A binder at this site on the Fic family protein from Aeromonas had to satisfy a chemically mixed surface. A loop offered exposed backbone and a histidine among charged neighbours, while the helices beside it set acidic side chains near a tryptophan. Covering such a surface displaces water, so polar groups that become buried generally need new partners.

The target sequence was: MEPLWIWQQADWPHFRWRDSEILPRLRQVQRRLGILIGSHSRLGNSDQTLDTLMANIISSSAIEGERLNAQSVRSSLARRLGGSETPSYPVSDRSEGLAAMMLDAIDNHEQPLTIERLYQWHRWLFPANEWSVQRLNVGQLRGDEPMLVVSGRVDRPTVHFEAPPRATLDDQLAEFIPWFNQTRHDPTMDPLLRAAIIHFWFVTLHPVDDGNGRLTRALTDLALSQADSQSIRLYAMSVAILERRDHYYRALESAQRGPLDITSCVFR

The starting binder, a nanobody, was: DVQLQESGGGLVQAGGSLRLSCAASGSILKYFSTGWWRQAPGKEREFVARITTTGITKLADSVKGRFTISIDSAENTLALQMNRLKPEDTAVYYCFAYIVHYYWGQGTQVTVSS

Backbone model:
Amino acid sequence: MEPLWIWQQADWPHFRWRDSEILPRLRQVQRRLGILIGSHSRLGNSDQTLDTLMANIISSSAIEGERLNAQSVRSSLARRLGGSETPSYPVSDRSEGLAAMMLDAIDNHEQPLTIERLYQWHRWLFPANEWSVQRLNVGQLRGDEPMLVVSGRVDRPTVHFEAPPRATLDDQLAEFIPWFNQTRHDPTMDPLLRAAIIHFWFVTLHPVDDGNGRLTRALTDLALSQADSQSIRLYAMSVAILERRDHYYRALESAQRGPLDITSCVFR
Amino acid sequence: DVQLQESGGGLVQAGGSLRLSCAASGSILKYFSTGWWRQAPGKEREFVARITTTGITKLADSVKGRFTISIDSAENTLALQMNRLKPEDTAVYYCFAYIVHYYWGQGTQVTVSS
Repeated sequence: MEPLWIWQQADWPHFRWRDSEILPRLRQVQRRLGILIGSHSRLGNSDQTLDTLMANIISSSAIEGERLNAQSVRSSLARRLGGSETPSYPVSDRSEGLAAMMLDAIDNHEQPLTIERLYQWHRWLFPANEWSVQRLNVGQLRGDEPMLVVSGRVDRPTVHFEAPPRATLDDQLAEFIPWFNQTRHDPTMDPLLRAAIIHFWFVTLHPVDDGNGRLTRALTDLALSQADSQSIRLYAMSVAILERRDHYYRALESAQRGPLDITSCVFR
Repeated sequence: DVQLQESGGGLVQAGGSLRLSCAASGSILKYFSTGWWRQAPGKEREFVARITTTGITKLADSVKGRFTISIDSAENTLALQMNRLKPEDTAVYYCFAYIVHYYWGQGTQVTVSS
């Protein structure tokens, strides 16, 4: 009997990859990152950092179909980056929460990942106000209902992925979180590859009722900041994902149905 | 430096029990997921069991209820207790450690006679 989903495999979550195929892709990414860093070193201003973080937040929400007020996001970020105590444009609980999560991931990158930190990020994603009508388990793991990633008609959805059962999530996160913290300093692990594995592993667990994509992208940003805190301020991963959204989801779906050799999905 | 050495293999009759040990170098059991795979003659390696650094275990369906995996911190060893052994459990059993890559022991033979 062959498992349908990658997490059903006997040796999940022990990922493998082929170095001969990964190394050329890593060199390409490193070259592009070096070009980006060189370009911004010549320009060197904090307005580019603010613009990049704002674009990352807006794009991350747009991937999930949410349009944010860009000026509210900018005001929330500017205050936290050393701007005025009084916002120049009205902020919302939404923009404040998103800015808080983004900056916690990037500025507090020395702090270890904990389940409580993930719950706090989730509470920032879903401030207590208009969410009471659409009751979510905020700041905690999802309920026992099957978690399906679907598209199409409500009465005849296309199932792209089914996440692990809720009953297994406590143990699975108790495996993920120590791995996240332990591999930070592992010299045998390429930091970009680590971030890609973190991204794929977490989004596959899909541990909360809503906001899994944004949490996953924040975790990826945390992992990248741990490797190089300066480059994350210059690169908006969520902008790139949004520009190629269909390819991103196809790569995830293919890997989630595939074997634990993740070579083909690592660099998206 | 990852070094793993299995012991405790041997011949046992069906229905019997056997305890495998894996001596691990240094702090491997503190930082790595560790466990066992097995390879029967002419077959591919098959996952058997693993235990995480926090004590969370997973066993293959074919051995659930019969095998137990554990860590002995005082001895710095990984153990596999195998009960109610069947002839189909006959294989070379390999200890492993994993965090980003698999590291393997040399293997120990387990033979279950009918």

Residues are numbered sequentially along each chain, not by an antibody scheme. Every structure and every shift in binding described here came from computation, not measurement.

In the starting model, the binder's F96, Y98 and Y102 in CDR3 gathered around target H14, which also hydrogen-bonded to binder S33. Framework residues W37 and F47 lay against target D11. From CDR2, R50 formed a salt bridge with target E175, and K58 reached the backbone of the target loop. Each step made one mutation in the template, meaning the best design up to that point.

Y98S was predicted to make recognition of the target deteriorate sharply. The tyrosine had rested against target H14 and hydrogen-bonded to the backbone of target F15, whereas the serine variant could not be placed reliably. Serine kept a hydroxyl, but presumably lacked the reach and surface of the ring.

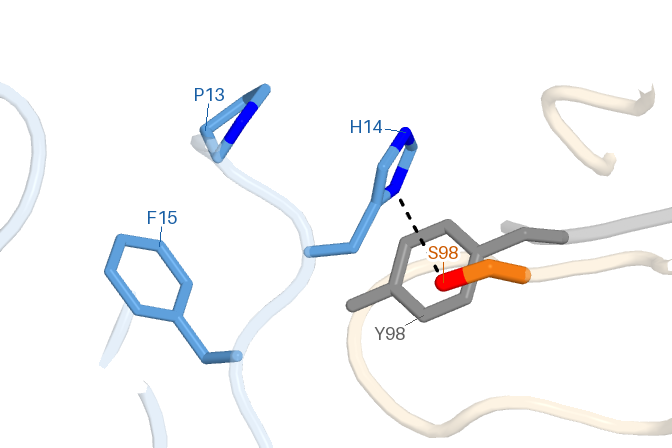
Y98S beside target P13, H14 and F15, with the old side chain in gray, the new one in orange and target residues in blue. In every panel, a dashed line is a polar contact in that particular model; a bond that most other predictions lack is treated as absent in the text.

In terms of predicted binding, Y98I was a long way backward from the template. No dependable binding arrangement emerged. Isoleucine offered hydrophobic bulk, but neither a flat face for target H14 nor a hydroxyl for the F15 backbone, suggesting that bulk alone was insufficient.

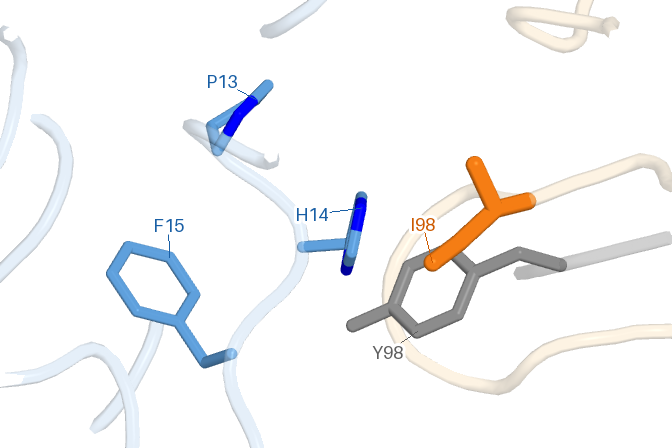
Y98I with target P13, H14 and F15.

As I read the prediction, I99L was a gain for binding. This CDR3 residue kept its backbone hydrogen bond to target W179 and its contact with T183, and now also touched Q182. Moving the side-chain branch one carbon outward probably suited the helix surface better. The I99L design became the template.

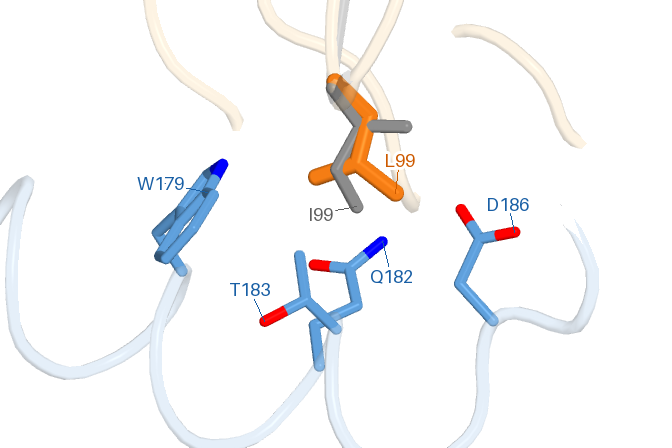
I99L with target W179, Q182, T183 and D186.

T34V appeared to have little effect on modelled binding. Neither side chain at this CDR1 position touched the target consistently. The hydrogen bond from neighbouring binder S33 to target H14 disappeared at no evident cost, and the mutation was not kept.

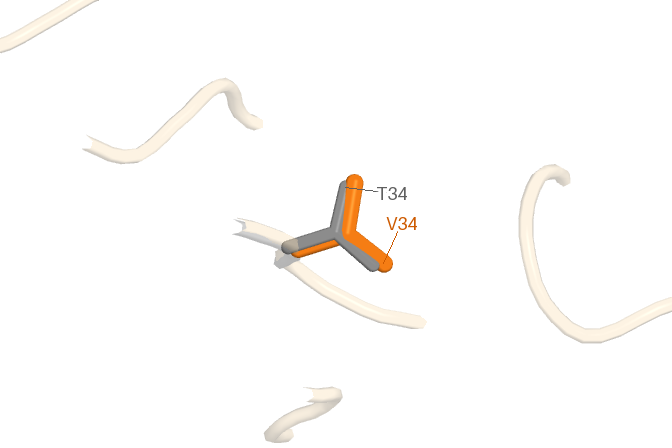
T34V, with no target residue near enough to be drawn.

With Y98E, recognition was expected to deteriorate severely. The tyrosine's contacts with target H14 and F15 gave way to an uncertain placement of the binder. A flexible, charged carboxylate was probably a poor substitute for a ring, and costly to remove from water.

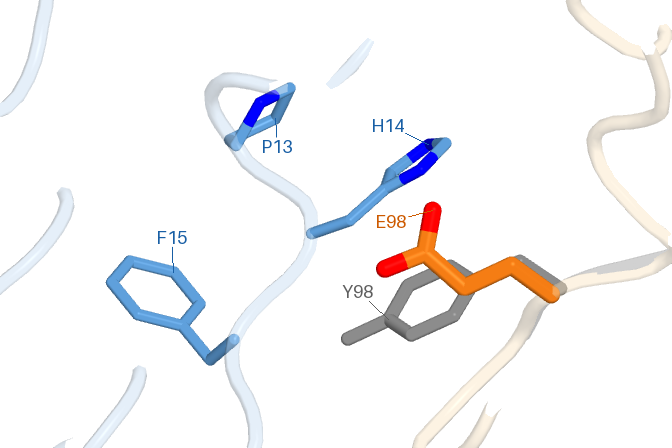
Y98E laid onto the earlier design's pose, with target P13, H14 and F15.

For computed binding, I56Y was a setback relative to the template. In CDR2, isoleucine had lain against target D171 and A174, but tyrosine touched only D171. The ring may have fitted poorly over the small alanine, and a new hydrogen bond from binder R50 to the backbone of target W12 did not compensate.

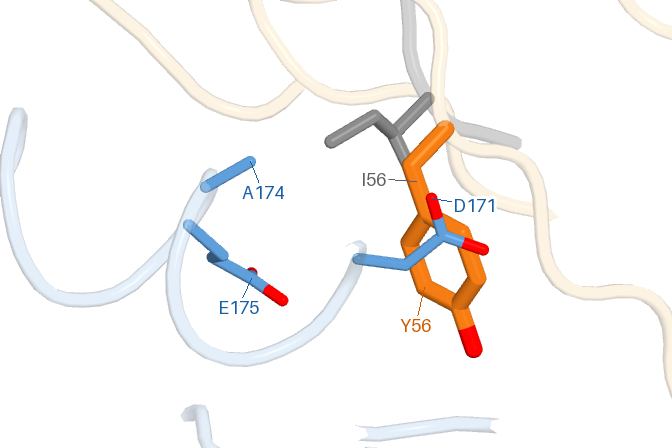
I56Y with target D171, A174 and E175.

I read V100I as a loss for predicted binding. In the template, this CDR3 valine sat against target W17, D186 and M189; isoleucine retained W17 and M189 but lost D186. A larger residue making less contact suggested a spot with little room for an extra carbon.

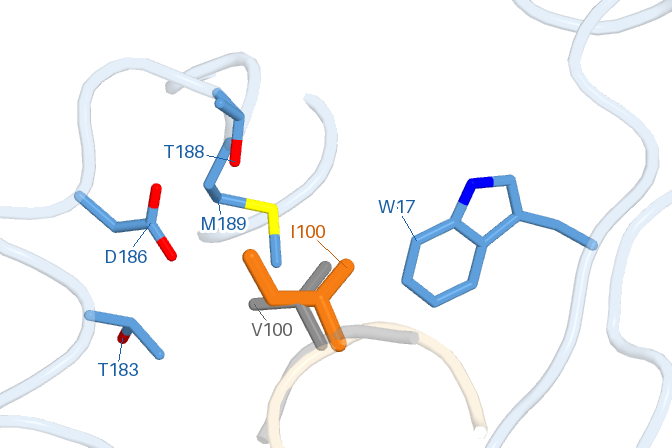
V100I with target W17, T183, D186, T188 and M189.

Y98S, now made on the template carrying L99, again appeared to impair modelled binding greatly. Without the tyrosine against target H14 and F15, there was once more no trustworthy placement. The leucine next door evidently could not make up for it.

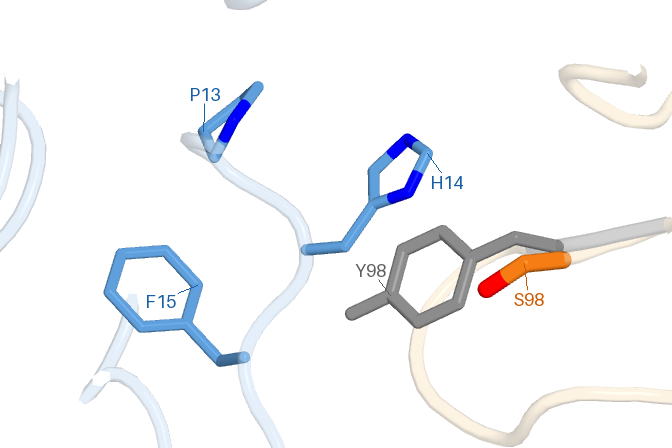
Y98S superimposed on the earlier design's pose, with target P13, H14 and F15.

With I56L, recognition was predicted to continue essentially unaltered. Leucine preserved the contacts with target D171 and A174, although binder L99 slipped away from target Q182. The position seemed to tolerate a similar aliphatic side chain better than a ring. The template kept isoleucine.

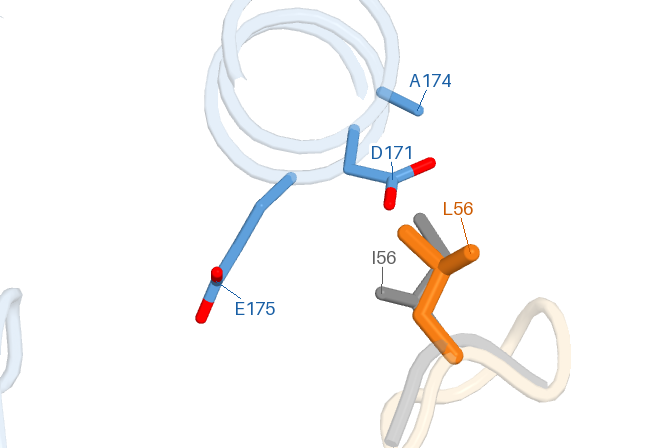
I56L with target D171, A174 and E175.

In terms of expected binding, Y102L fell far behind the template. This CDR3 tyrosine had hydrogen-bonded to target H14 while lying against both H14 and R16. The leucine variant found no convincing orientation, plausibly because ring and hydroxyl were removed together.

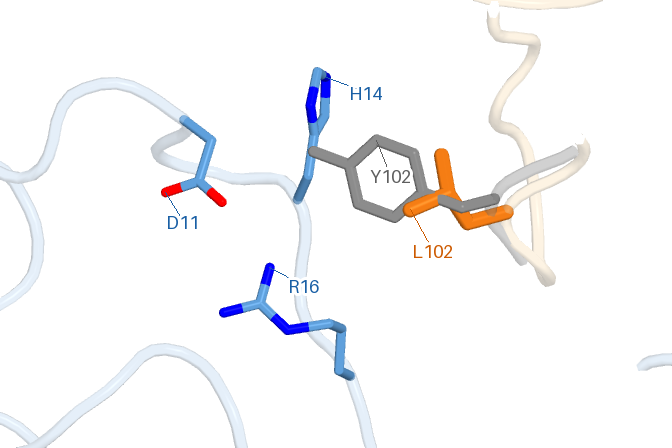
Y102L with target D11, H14 and R16.

The way I saw it, K30S was a gain for predicted binding. Neither lysine nor serine at this CDR1 position held a lasting contact with the target. However, adjacent binder Y31 gained a hydrogen bond to target D186, while binder S33 lost its bond to target H14. The benefit was probably indirect, perhaps through a shift of CDR1. K30S joined I99L in the template.

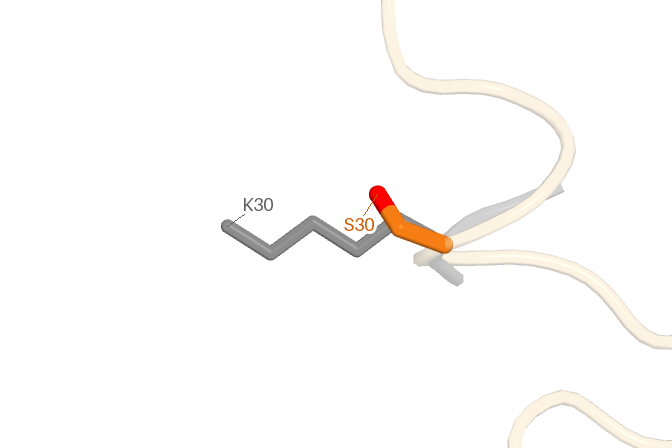
K30S, with no target residue close enough to be shown.

Y98N appeared to impair computed binding badly, and left the binder's position unresolved. Asparagine can hydrogen-bond, but was likely too short to replace tyrosine at the backbone of target F15, and had no ring for H14. Small, aliphatic, acidic and amide replacements had all fared alike.

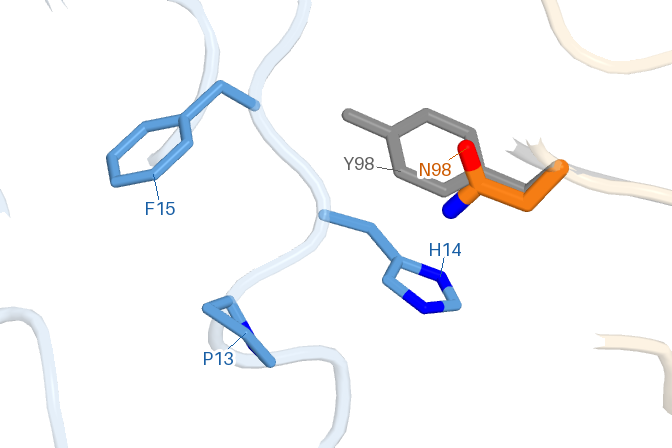
Y98N laid onto the earlier design's pose, with target P13, H14 and F15.

Y31V was predicted to make recognition deteriorate. The CDR1 tyrosine had hydrogen-bonded to target Q182 through its backbone and to D186 through its side chain; valine merely grazed Q182. The bond from binder S33 to target H14 returned without offsetting this, which fitted the idea that K30S had helped through Y31.

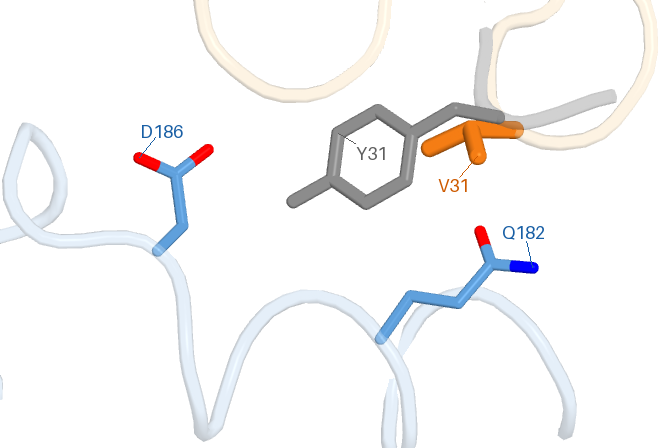
Y31V with target Q182 and D186.

For modelled binding, Y102W was a large move backward. Tryptophan still lay against target H14 and R16, but the hydrogen bond to H14 was gone. Binder H101 also traded its contact with target W17 for a hydrogen bond to the T188 backbone. An aromatic face alone seemed inadequate, though the larger ring may also have disturbed its neighbour.

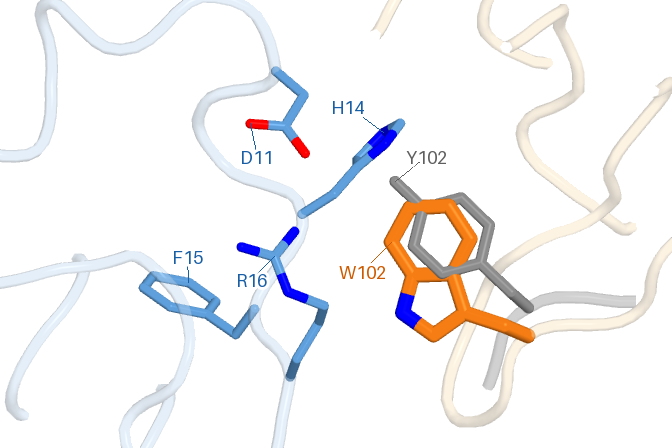
Y102W with target D11, H14, F15 and R16.

I took Y102Q to be a heavy loss for predicted binding. Glutamine touched target R16 but no longer engaged H14. Elsewhere, binder Y31 lost its bonds to target Q182 and D186, and binder F47 left target D11. Hydrogen bonds gained from binder S33 to target H14 and from binder R50 to the target W12 backbone did not rescue it. Polarity without the ring seemed no better than a ring without the hydroxyl.

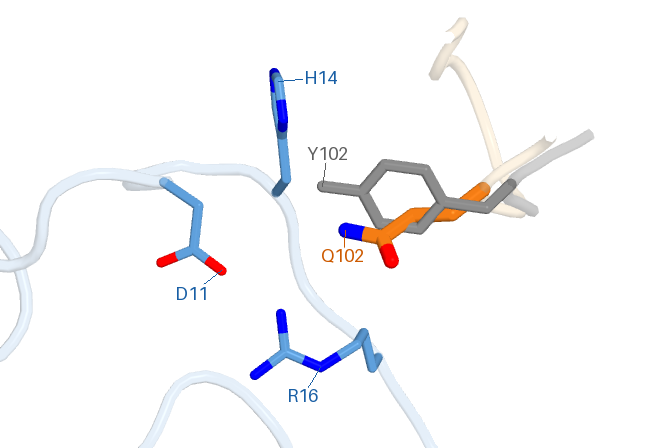
Y102Q with target D11, H14 and R16.

Y102L, repeated on the template carrying S30, again appeared to impair computed binding severely. This time the binder could be placed, but leucine held neither target H14 nor R16. Binder Y31 exchanged its hydrogen bonds for simple contact with target Q182, and binder K58 lost its bond to the target W12 backbone. Binder S33 and R50 gained the same bonds as with glutamine. The disturbance apparently spread well beyond the mutated position.

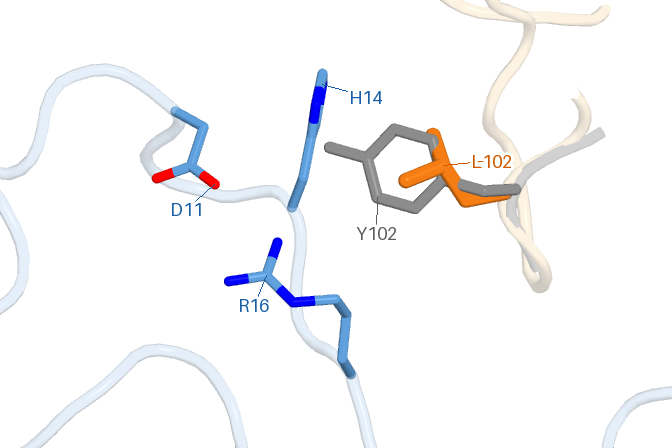
Y102L beside target D11, H14 and R16.

With K58F, recognition was expected to deteriorate greatly. The CDR2 lysine had donated hydrogen bonds to the backbone of target Q9, A10 and W12 while resting against A10. Phenylalanine, whose side chain has no donor, only brushed target E175. Binder R50 picked up the W12 backbone, but binder I56 lost target A174 and binder V100 lost target D186. The lysine's ammonium group had probably anchored the binder among the loop's carbonyls.

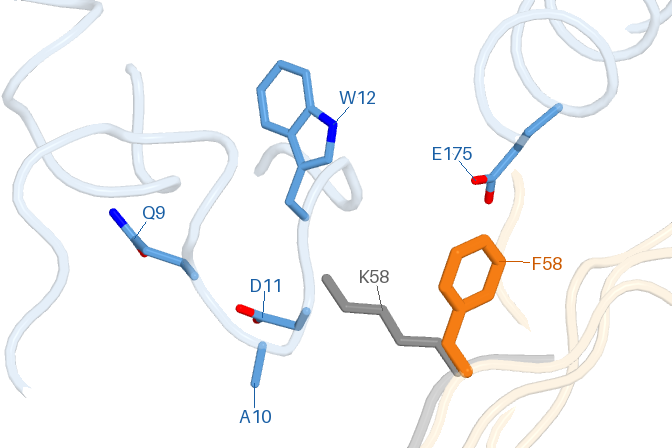
K58F with target Q9, A10, D11, W12 and E175.

The best design overall carried K30S and I99L. Its predicted binding was far better than that of the starting nanobody, although its interface was modelled with only moderate confidence.

Its sequence was: DVQLQESGGGLVQAGGSLRLSCAASGSILSYFSTGWWRQAPGKEREFVARITTTGITKLADSVKGRFTISIDSAENTLALQMNRLKPEDTAVYYCFAYLVHYYWGQGTQVTVSS

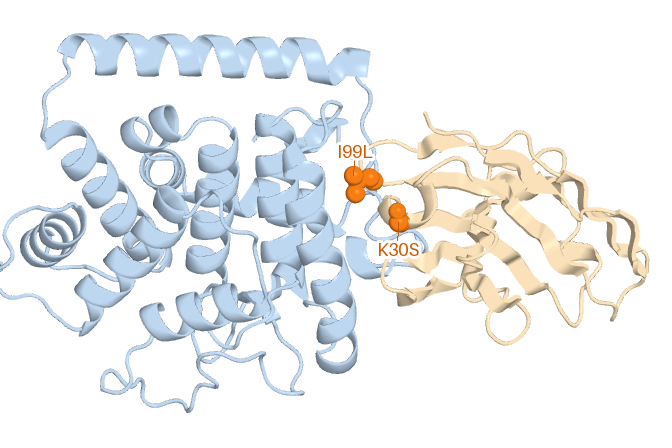
The whole final complex, with the target in pale blue, the binder in pale orange and side chains that differ from the start as orange spheres.

Taken together, the predictions favored a binder that gave the target loop both packing and well-placed hydrogen bonds. That meant tyrosines at binder positions 98 and 102 around target H14, and lysine at 58 for the backbone of target Q9, A10 and W12. Every replacement tried at these positions was heavily penalized. Binder W37, F47, R50, T52, F96 and H101 also lined the interface, but were never varied.

Around that core, the predictions favored careful sizing in the binder: leucine at 99 against target Q182 and T183, valine at 100 against W17, D186 and M189, and isoleucine or leucine at 56 over D171 and A174. In CDR1, they preferred serine to lysine at 30, with tyrosine at 31 reaching target D186. They argued against extra bulk at 56 or 100, and against trading a hydrogen-bonding side chain at 31, 58, 98 or 102 for a purely hydrophobic one.